Interviewer: The target is a GntR family transcriptional regulator from Streptomycetaceae, with this sequence: MNLDRSVPVWPQVADDLRRRLDAGEWGPGDRFPGTVDIAAQYDVSQSTAQKAVAAIRSEGRLRTVLGQGSFVCES

The starting design is a 92-residue minibinder: SMDHLSEKQEEEIIERLANIMDKLVDLVEDPKLEKELEKFIEAHFEGKIGDDLLGFLRDFLKFMKKVSRKNPGSKEIKELIKDLKEVIKIAQ

Predicted starting complex, target first:
Amino acid sequence: MNLDRSVPVWPQVADDLRRRLDAGEWGPGDRFPGTVDIAAQYDVSQSTAQKAVAAIRSEGRLRTVLGQGSFVCES
Amino acid sequence: SMDHLSEKQEEEIIERLANIMDKLVDLVEDPKLEKELEKFIEAHFEGKIGDDLLGFLRDFLKFMKKVSRKNPGSKEIKELIKDLKEVIKIAQ
């Protein structure tokens, strides 16, 4: 994807993550990639990746299991 | 260790940590502090805490106190520190 870096980048990353989730790239119960992987994939800072993932998490699509990581919600 | 925690306690810790970390991302502007914050966030959300939850939380508290000292006018950071102290009480 092509990021428009003249405006805030994290909402664009969040939009693309939503598209990938909607397309079924990660199904219910799958491990969701960490911010290191996301930052590398989009060539953005760790804090940009965190803001994007935080938005996805706030929408109820991810669950965090203490000590084990983040996973796509079953429904 | 997390073996002594109920499912409700684990959910509360997860929710409060996520809130604290999400708010800190917007409040920390110093590049060195940003890099440190990113390590705590990665450890939590990528399951890299290991068996020492209390050790992780206490290290994070030490970090947040450092952030507060470098931002002495920020009441929001002090409130987040108070929240983290409550999380530590739950985890004990």

Where do the two meet?

Designer: The binder's first two helices lie against a target helix bearing Gln46, Ser47, Gln50, Lys51 and Arg57. Nearby, the binder's Met2, Ile14 and Leu53 gather around target Leu66, in a loop between the strands carrying Thr64 and Ser70. The end of binder helix 2 reaches target Gly34 and Thr35. All structures and binding effects here are computed, and none has been tested by experiment.

Interviewer: What happens in the first round, with Gly47Tyr in the binder?

Designer: The modelled interaction gets weaker. Gly47 sits in the loop after helix 2, just grazing target Gly67, Gln68 and Gly69. With tyrosine, no reliable bound arrangement is predicted. The ring may be too bulky for so close an approach.

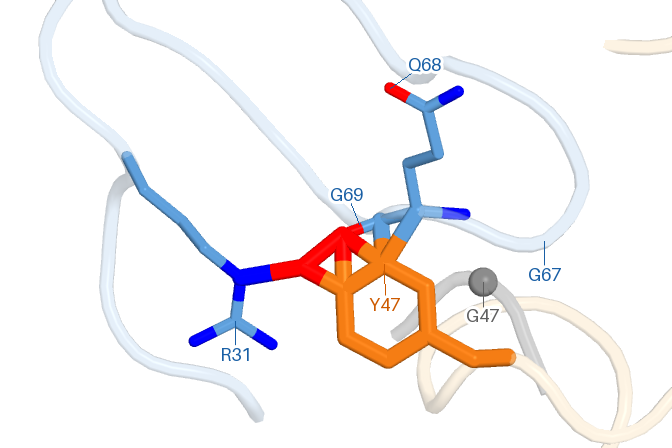
Gly47Tyr beside target Arg31, Gly67, Gln68 and Gly69, with the old side chain gray, the new one orange and target residues blue. Only one of the repeated predictions is pictured each time, with dashes for its possible hydrogen bonds; the discussion ignores those that don't recur across predictions.

Interviewer: And Gly47Gln?

Designer: This too is expected to be a weaker binder than the start, and its placement is again uncertain. Since both an aromatic and a flexible polar side chain do worse, the loop may need glycine's small size or its unusual backbone angles. Gly47 stays.

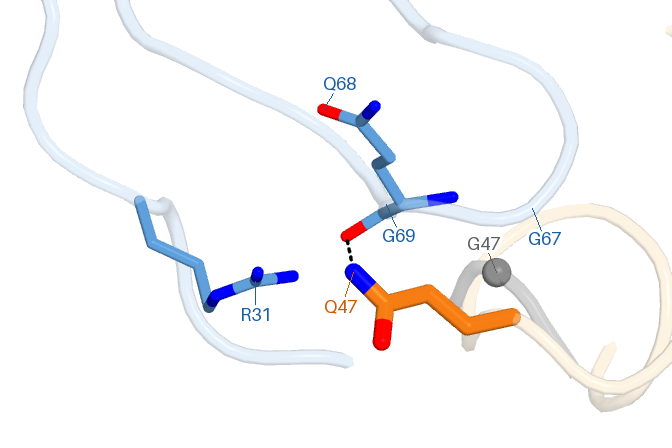
Gly47Gln with target Arg31, Gly67, Gln68 and Gly69.

Interviewer: What about Asp22Ile, in helix 1?

Designer: It weakens the modelled interaction. The binder's aspartate forms a salt bridge with target Arg57 and a hydrogen bond to target Gln50, and isoleucine's side chain can make neither. That is a plausible cause, though the new complex is too uncertain to inspect.

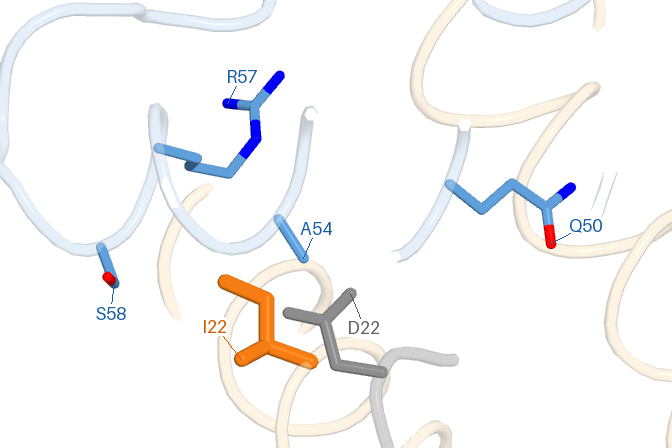
Asp22Ile among target Gln50, Ala54, Arg57 and Ser58.

Interviewer: How does the pair Ala18Ser/Glu46Arg fare?

Designer: Predicted binding is essentially unchanged. In helix 1, Ala18 brushes target Arg57, while serine finds no lasting partner. In helix 2, Glu46 rests on target Gly34 and hydrogen-bonds to the Thr35 backbone. Arginine keeps the Gly34 contact and forms a salt bridge with target Asp37, but sits near the target's positive Arg31. Meanwhile, binder Glu42 takes up hydrogen bonding to Thr35. Gains and costs may cancel, and neither swap is kept.

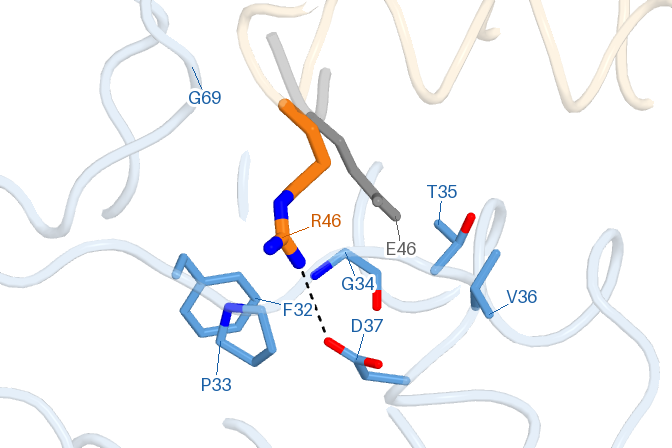
Glu46Arg near target Gly34, Thr35, Val36 and Asp37.

Interviewer: What does Met2Asn do?

Designer: The modelled interaction becomes weaker than at the start. Met2, in the binder's opening loop, lies against target Leu66. The variant has no dependable bound structure, but a shorter, polar asparagine would presumably cover that leucine poorly.

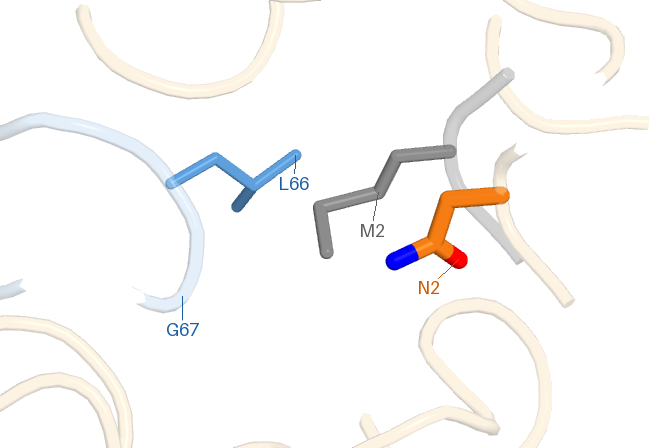
Met2Asn beside target Leu66 and Gly67.

Interviewer: And Glu38Arg, in helix 2?

Designer: A weaker binder is expected. Glu38 leans on target Gln46, whereas the arginine variant cannot be placed with confidence. Greater length or reversed charge could be responsible.

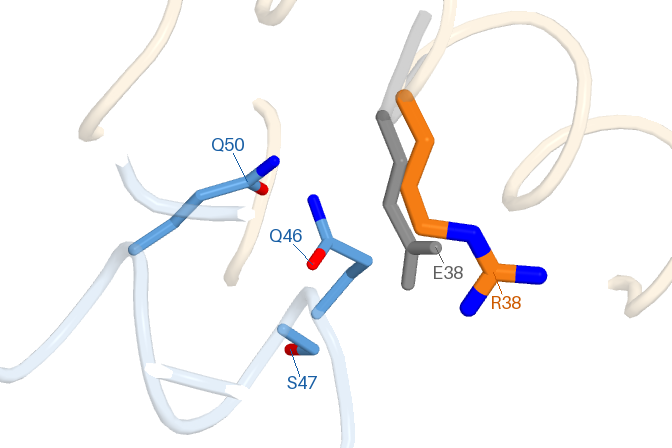
Glu38Arg with target Gln46, Ser47 and Gln50.

Interviewer: What comes of Asp26Phe, in helix 1?

Designer: The modelled interaction gets stronger, making this the best design so far. Aspartate forms a salt bridge with target Lys51; phenylalanine instead nestles against both Lys51 and the target's Trp10. An exposed salt bridge competes with water, so covering a tryptophan and a lysine's hydrocarbon stem may be worth more. Elsewhere, binder Asp22 gains contact with target Ala54, and binder Glu38 with target Gln50. The binder's Glu10 and Ile13 leave target Leu66, and its Phe45 loses a hydrogen bond to target Ser70.

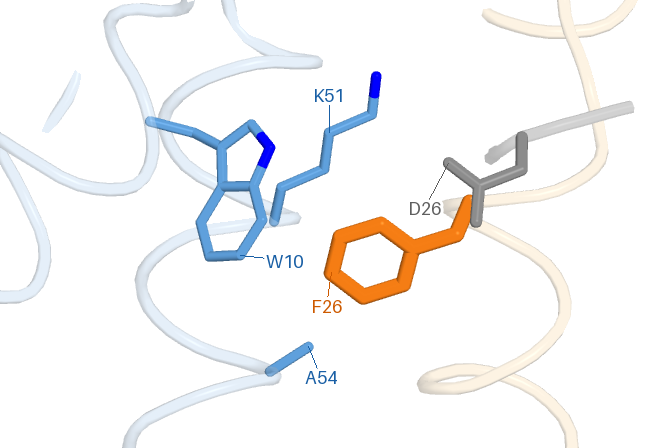
Asp26Phe beside target Trp10, Lys51 and Ala54.

Interviewer: With Phe26 in place, what about Glu38Asn?

Designer: The modelled interaction holds about level. Both side chains touch target Gln46 and Gln50. Asparagine adds hydrogen bonds to target Ser47 and Gln50, and binder Glu34 also bonds to Ser47. These may merely replace bonds to water. Glu38 remains in the best design so far.

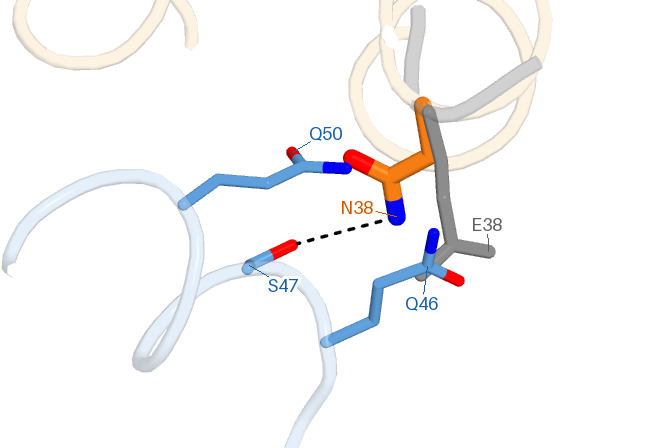
Glu38Asn with target Gln46, Ser47 and Gln50.

Interviewer: And Glu38Gln?

Designer: That is expected to be a weaker binder. Glutamate sits against target Gln46 and Gln50, while glutamine only skims them and Ser47. Asparagine also removes the charge, without a penalty, so the difference may lie in where the longer side chain puts its amide.

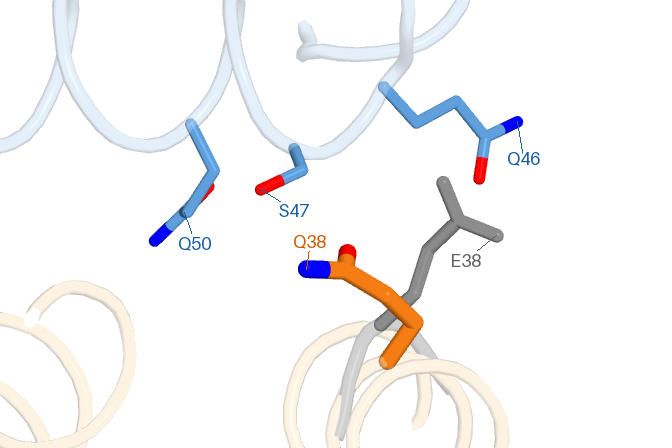
Glu38Gln near target Gln46, Ser47 and Gln50.

Interviewer: How does Glu10Lys/Ala18Ser turn out?

Designer: The modelled interaction gets much stronger, and both helix 1 swaps are carried forward. Neither glutamate nor lysine at binder position 10 holds a steady contact in this round. Position 18 goes from no lasting partner to a light touch on target Thr64. Binder Glu34 and Glu38 settle against target Ser47, and the Glu38 backbone hydrogen-bonds to target Gln50. These contacts don't readily explain so large a gain, and neither swap can be credited alone.

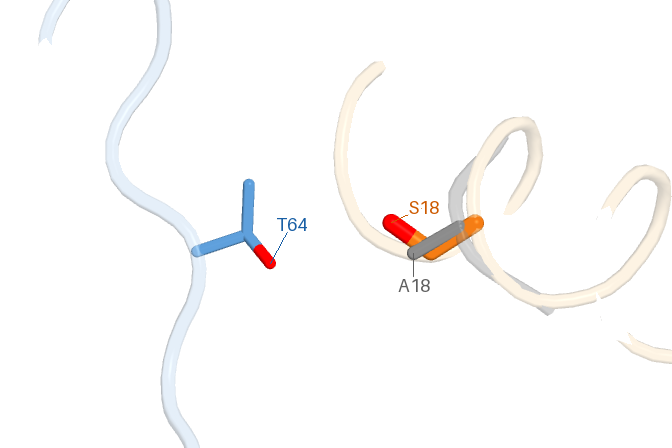
Ala18Ser beside target Thr64.

Interviewer: What about Ile41Gln, in helix 2?

Designer: This is expected to be a stronger binder, and it becomes the best design so far. Both residues lie against target Gln50, and an amide may suit that polar neighbor better, although no new hydrogen bond appears. Binder Ile49 now meets target Leu66, while binder Glu34 and Glu38 lose their contacts with target Ser47.

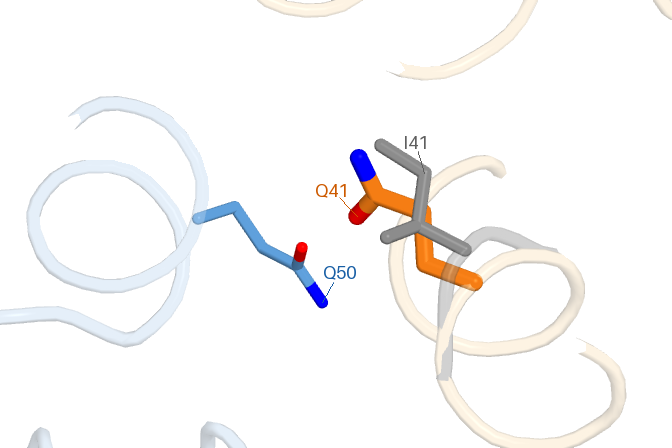
Ile41Gln beside target Gln50.

Interviewer: What is the effect of Glu46Phe?

Designer: It makes the modelled interaction much weaker. Either residue touches target Gly34, but with phenylalanine here, the binder's neighboring Phe45 loses its backbone hydrogen bonds to target Ser70. Arginine was tolerated in the earlier pair, so the trouble may be a rigid, nonpolar ring disturbing the backbone fit.

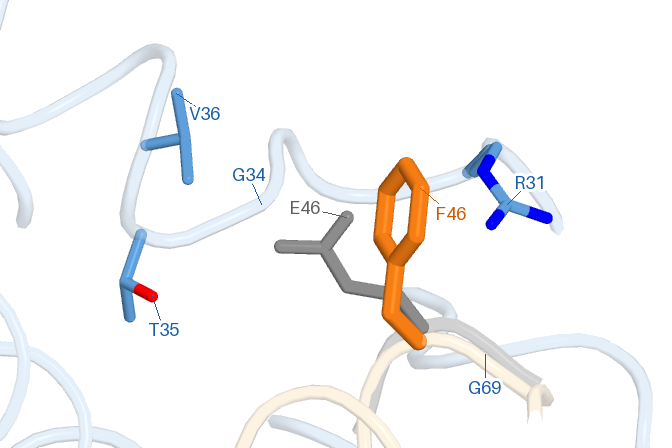
Glu46Phe with target Arg31, Gly34, Thr35, Val36 and Gly69.

Interviewer: And Ile49Tyr, in the loop before helix 3?

Designer: A far weaker binder is predicted. Tyrosine contacts target Leu66 just as isoleucine does, so the contacts leave the drop unexplained. The larger ring and its hydroxyl may fit this loop poorly.

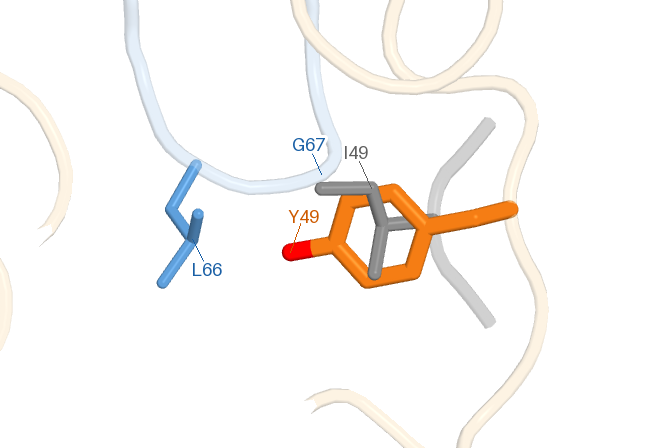
Ile49Tyr beside target Leu66 and Gly67.

Interviewer: What happens with Phe45Asp?

Designer: The modelled interaction weakens sharply. Near the end of helix 2, Phe45 lies against target Arg57 and Thr64 while its backbone hydrogen-bonds to target Ser70. Aspartate gives all that up, instead touching target Gly34 and bonding to Thr35. Binder Val25 gains contact with target Gln50, and binder Glu38 bonds to target Ser47, but these do not compensate. The ring probably both fills space and holds the backbone in position.

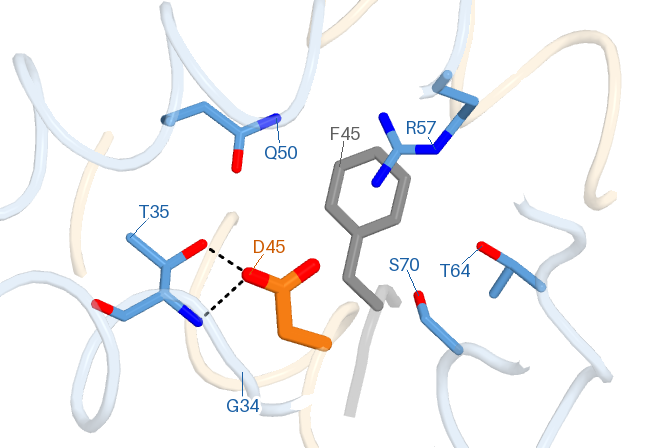
Phe45Asp among target Gly34, Thr35, Arg57, Thr64 and Ser70.

Interviewer: How about Asp22Tyr?

Designer: It is expected to be a much weaker binder than the best design so far. Tyrosine keeps the contacts with target Ala54 and Arg57, and binder Phe26 also reaches Ala54, but the salt bridge to Arg57 becomes an ordinary hydrogen bond. Together with the isoleucine result, this suggests the position needs a small, negatively charged side chain.

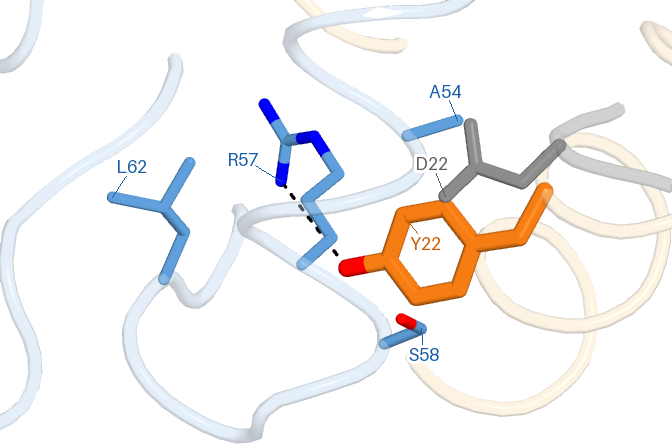
Asp22Tyr with target Ala54, Arg57, Ser58 and Leu62.

Interviewer: And Glu38Asn on the current background?

Designer: This time the modelled interaction gets stronger, and the swap is kept. Here glutamate touches only target Gln46. Asparagine retains that contact and adds a hydrogen bond to target Ser47, while binder Ile49 leaves target Leu66. The same swap was neutral before Lys10, Ser18 and Gln41 entered the binder, so its value seems to depend on its surroundings. Gln41, a helical turn away, is a possible influence.

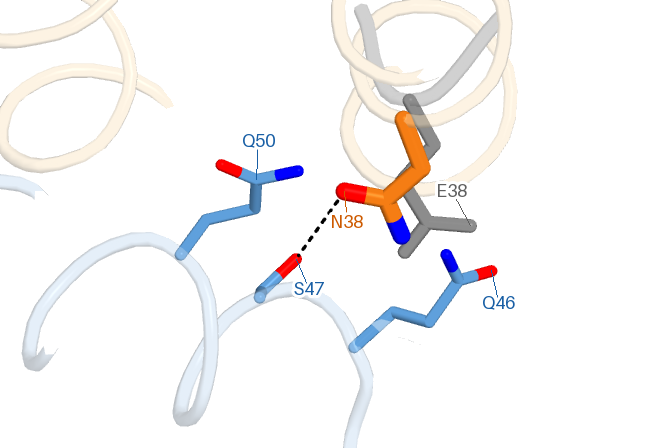
Glu38Asn beside target Gln46, Ser47 and Gln50.

Interviewer: Which design comes out best overall?

Designer: The one carrying Glu10Lys/Ala18Ser/Asp26Phe/Glu38Asn/Ile41Gln. Its interface is predicted with confidence, and it is expected to be a much stronger binder than the start. Its sequence is: SMDHLSEKQKEEIIERLSNIMDKLVFLVEDPKLEKELNKFQEAHFEGKIGDDLLGFLRDFLKFMKKVSRKNPGSKEIKELIKDLKEVIKIAQ

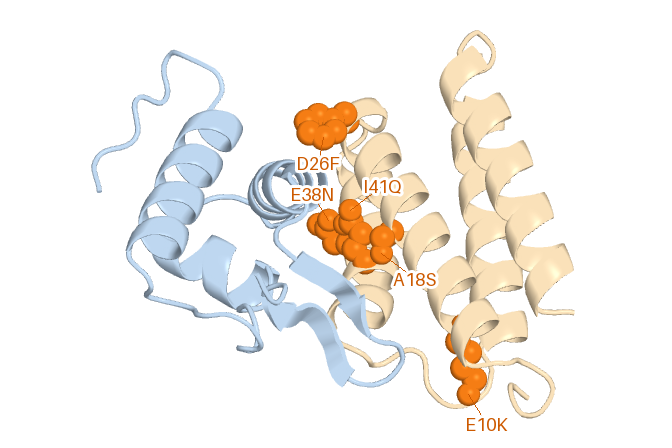
The whole final complex, with the target pale blue, the binder pale orange and side chains that differ from the start as orange spheres.

Interviewer: So what does this target want from a binder?

Designer: The predictions favor aromatic rings at binder position 26, against target Trp10 and Lys51, and at position 45, against target Arg57 and Thr64 with the backbone bonded to Ser70. They favor aspartate at binder position 22 to pair with Arg57. Around target Leu66, the preferred design keeps the nonpolar Met2, Ile14 and Leu53, joined by its Lys10, whose benefit is seen only together with Ser18. Facing target Gln46, Ser47 and Gln50, neutral amides do best in the models: glutamine at binder position 41 and, in that setting, the shorter asparagine at 38.

As for what to avoid in the binder, the predictions argue against replacing Gly47, adding rings at 46 or 49, putting asparagine at 2, or using arginine or glutamine at 38. They also disfavor giving up the charge at 22 or the ring at 45, even when the replacement offers new hydrogen bonds.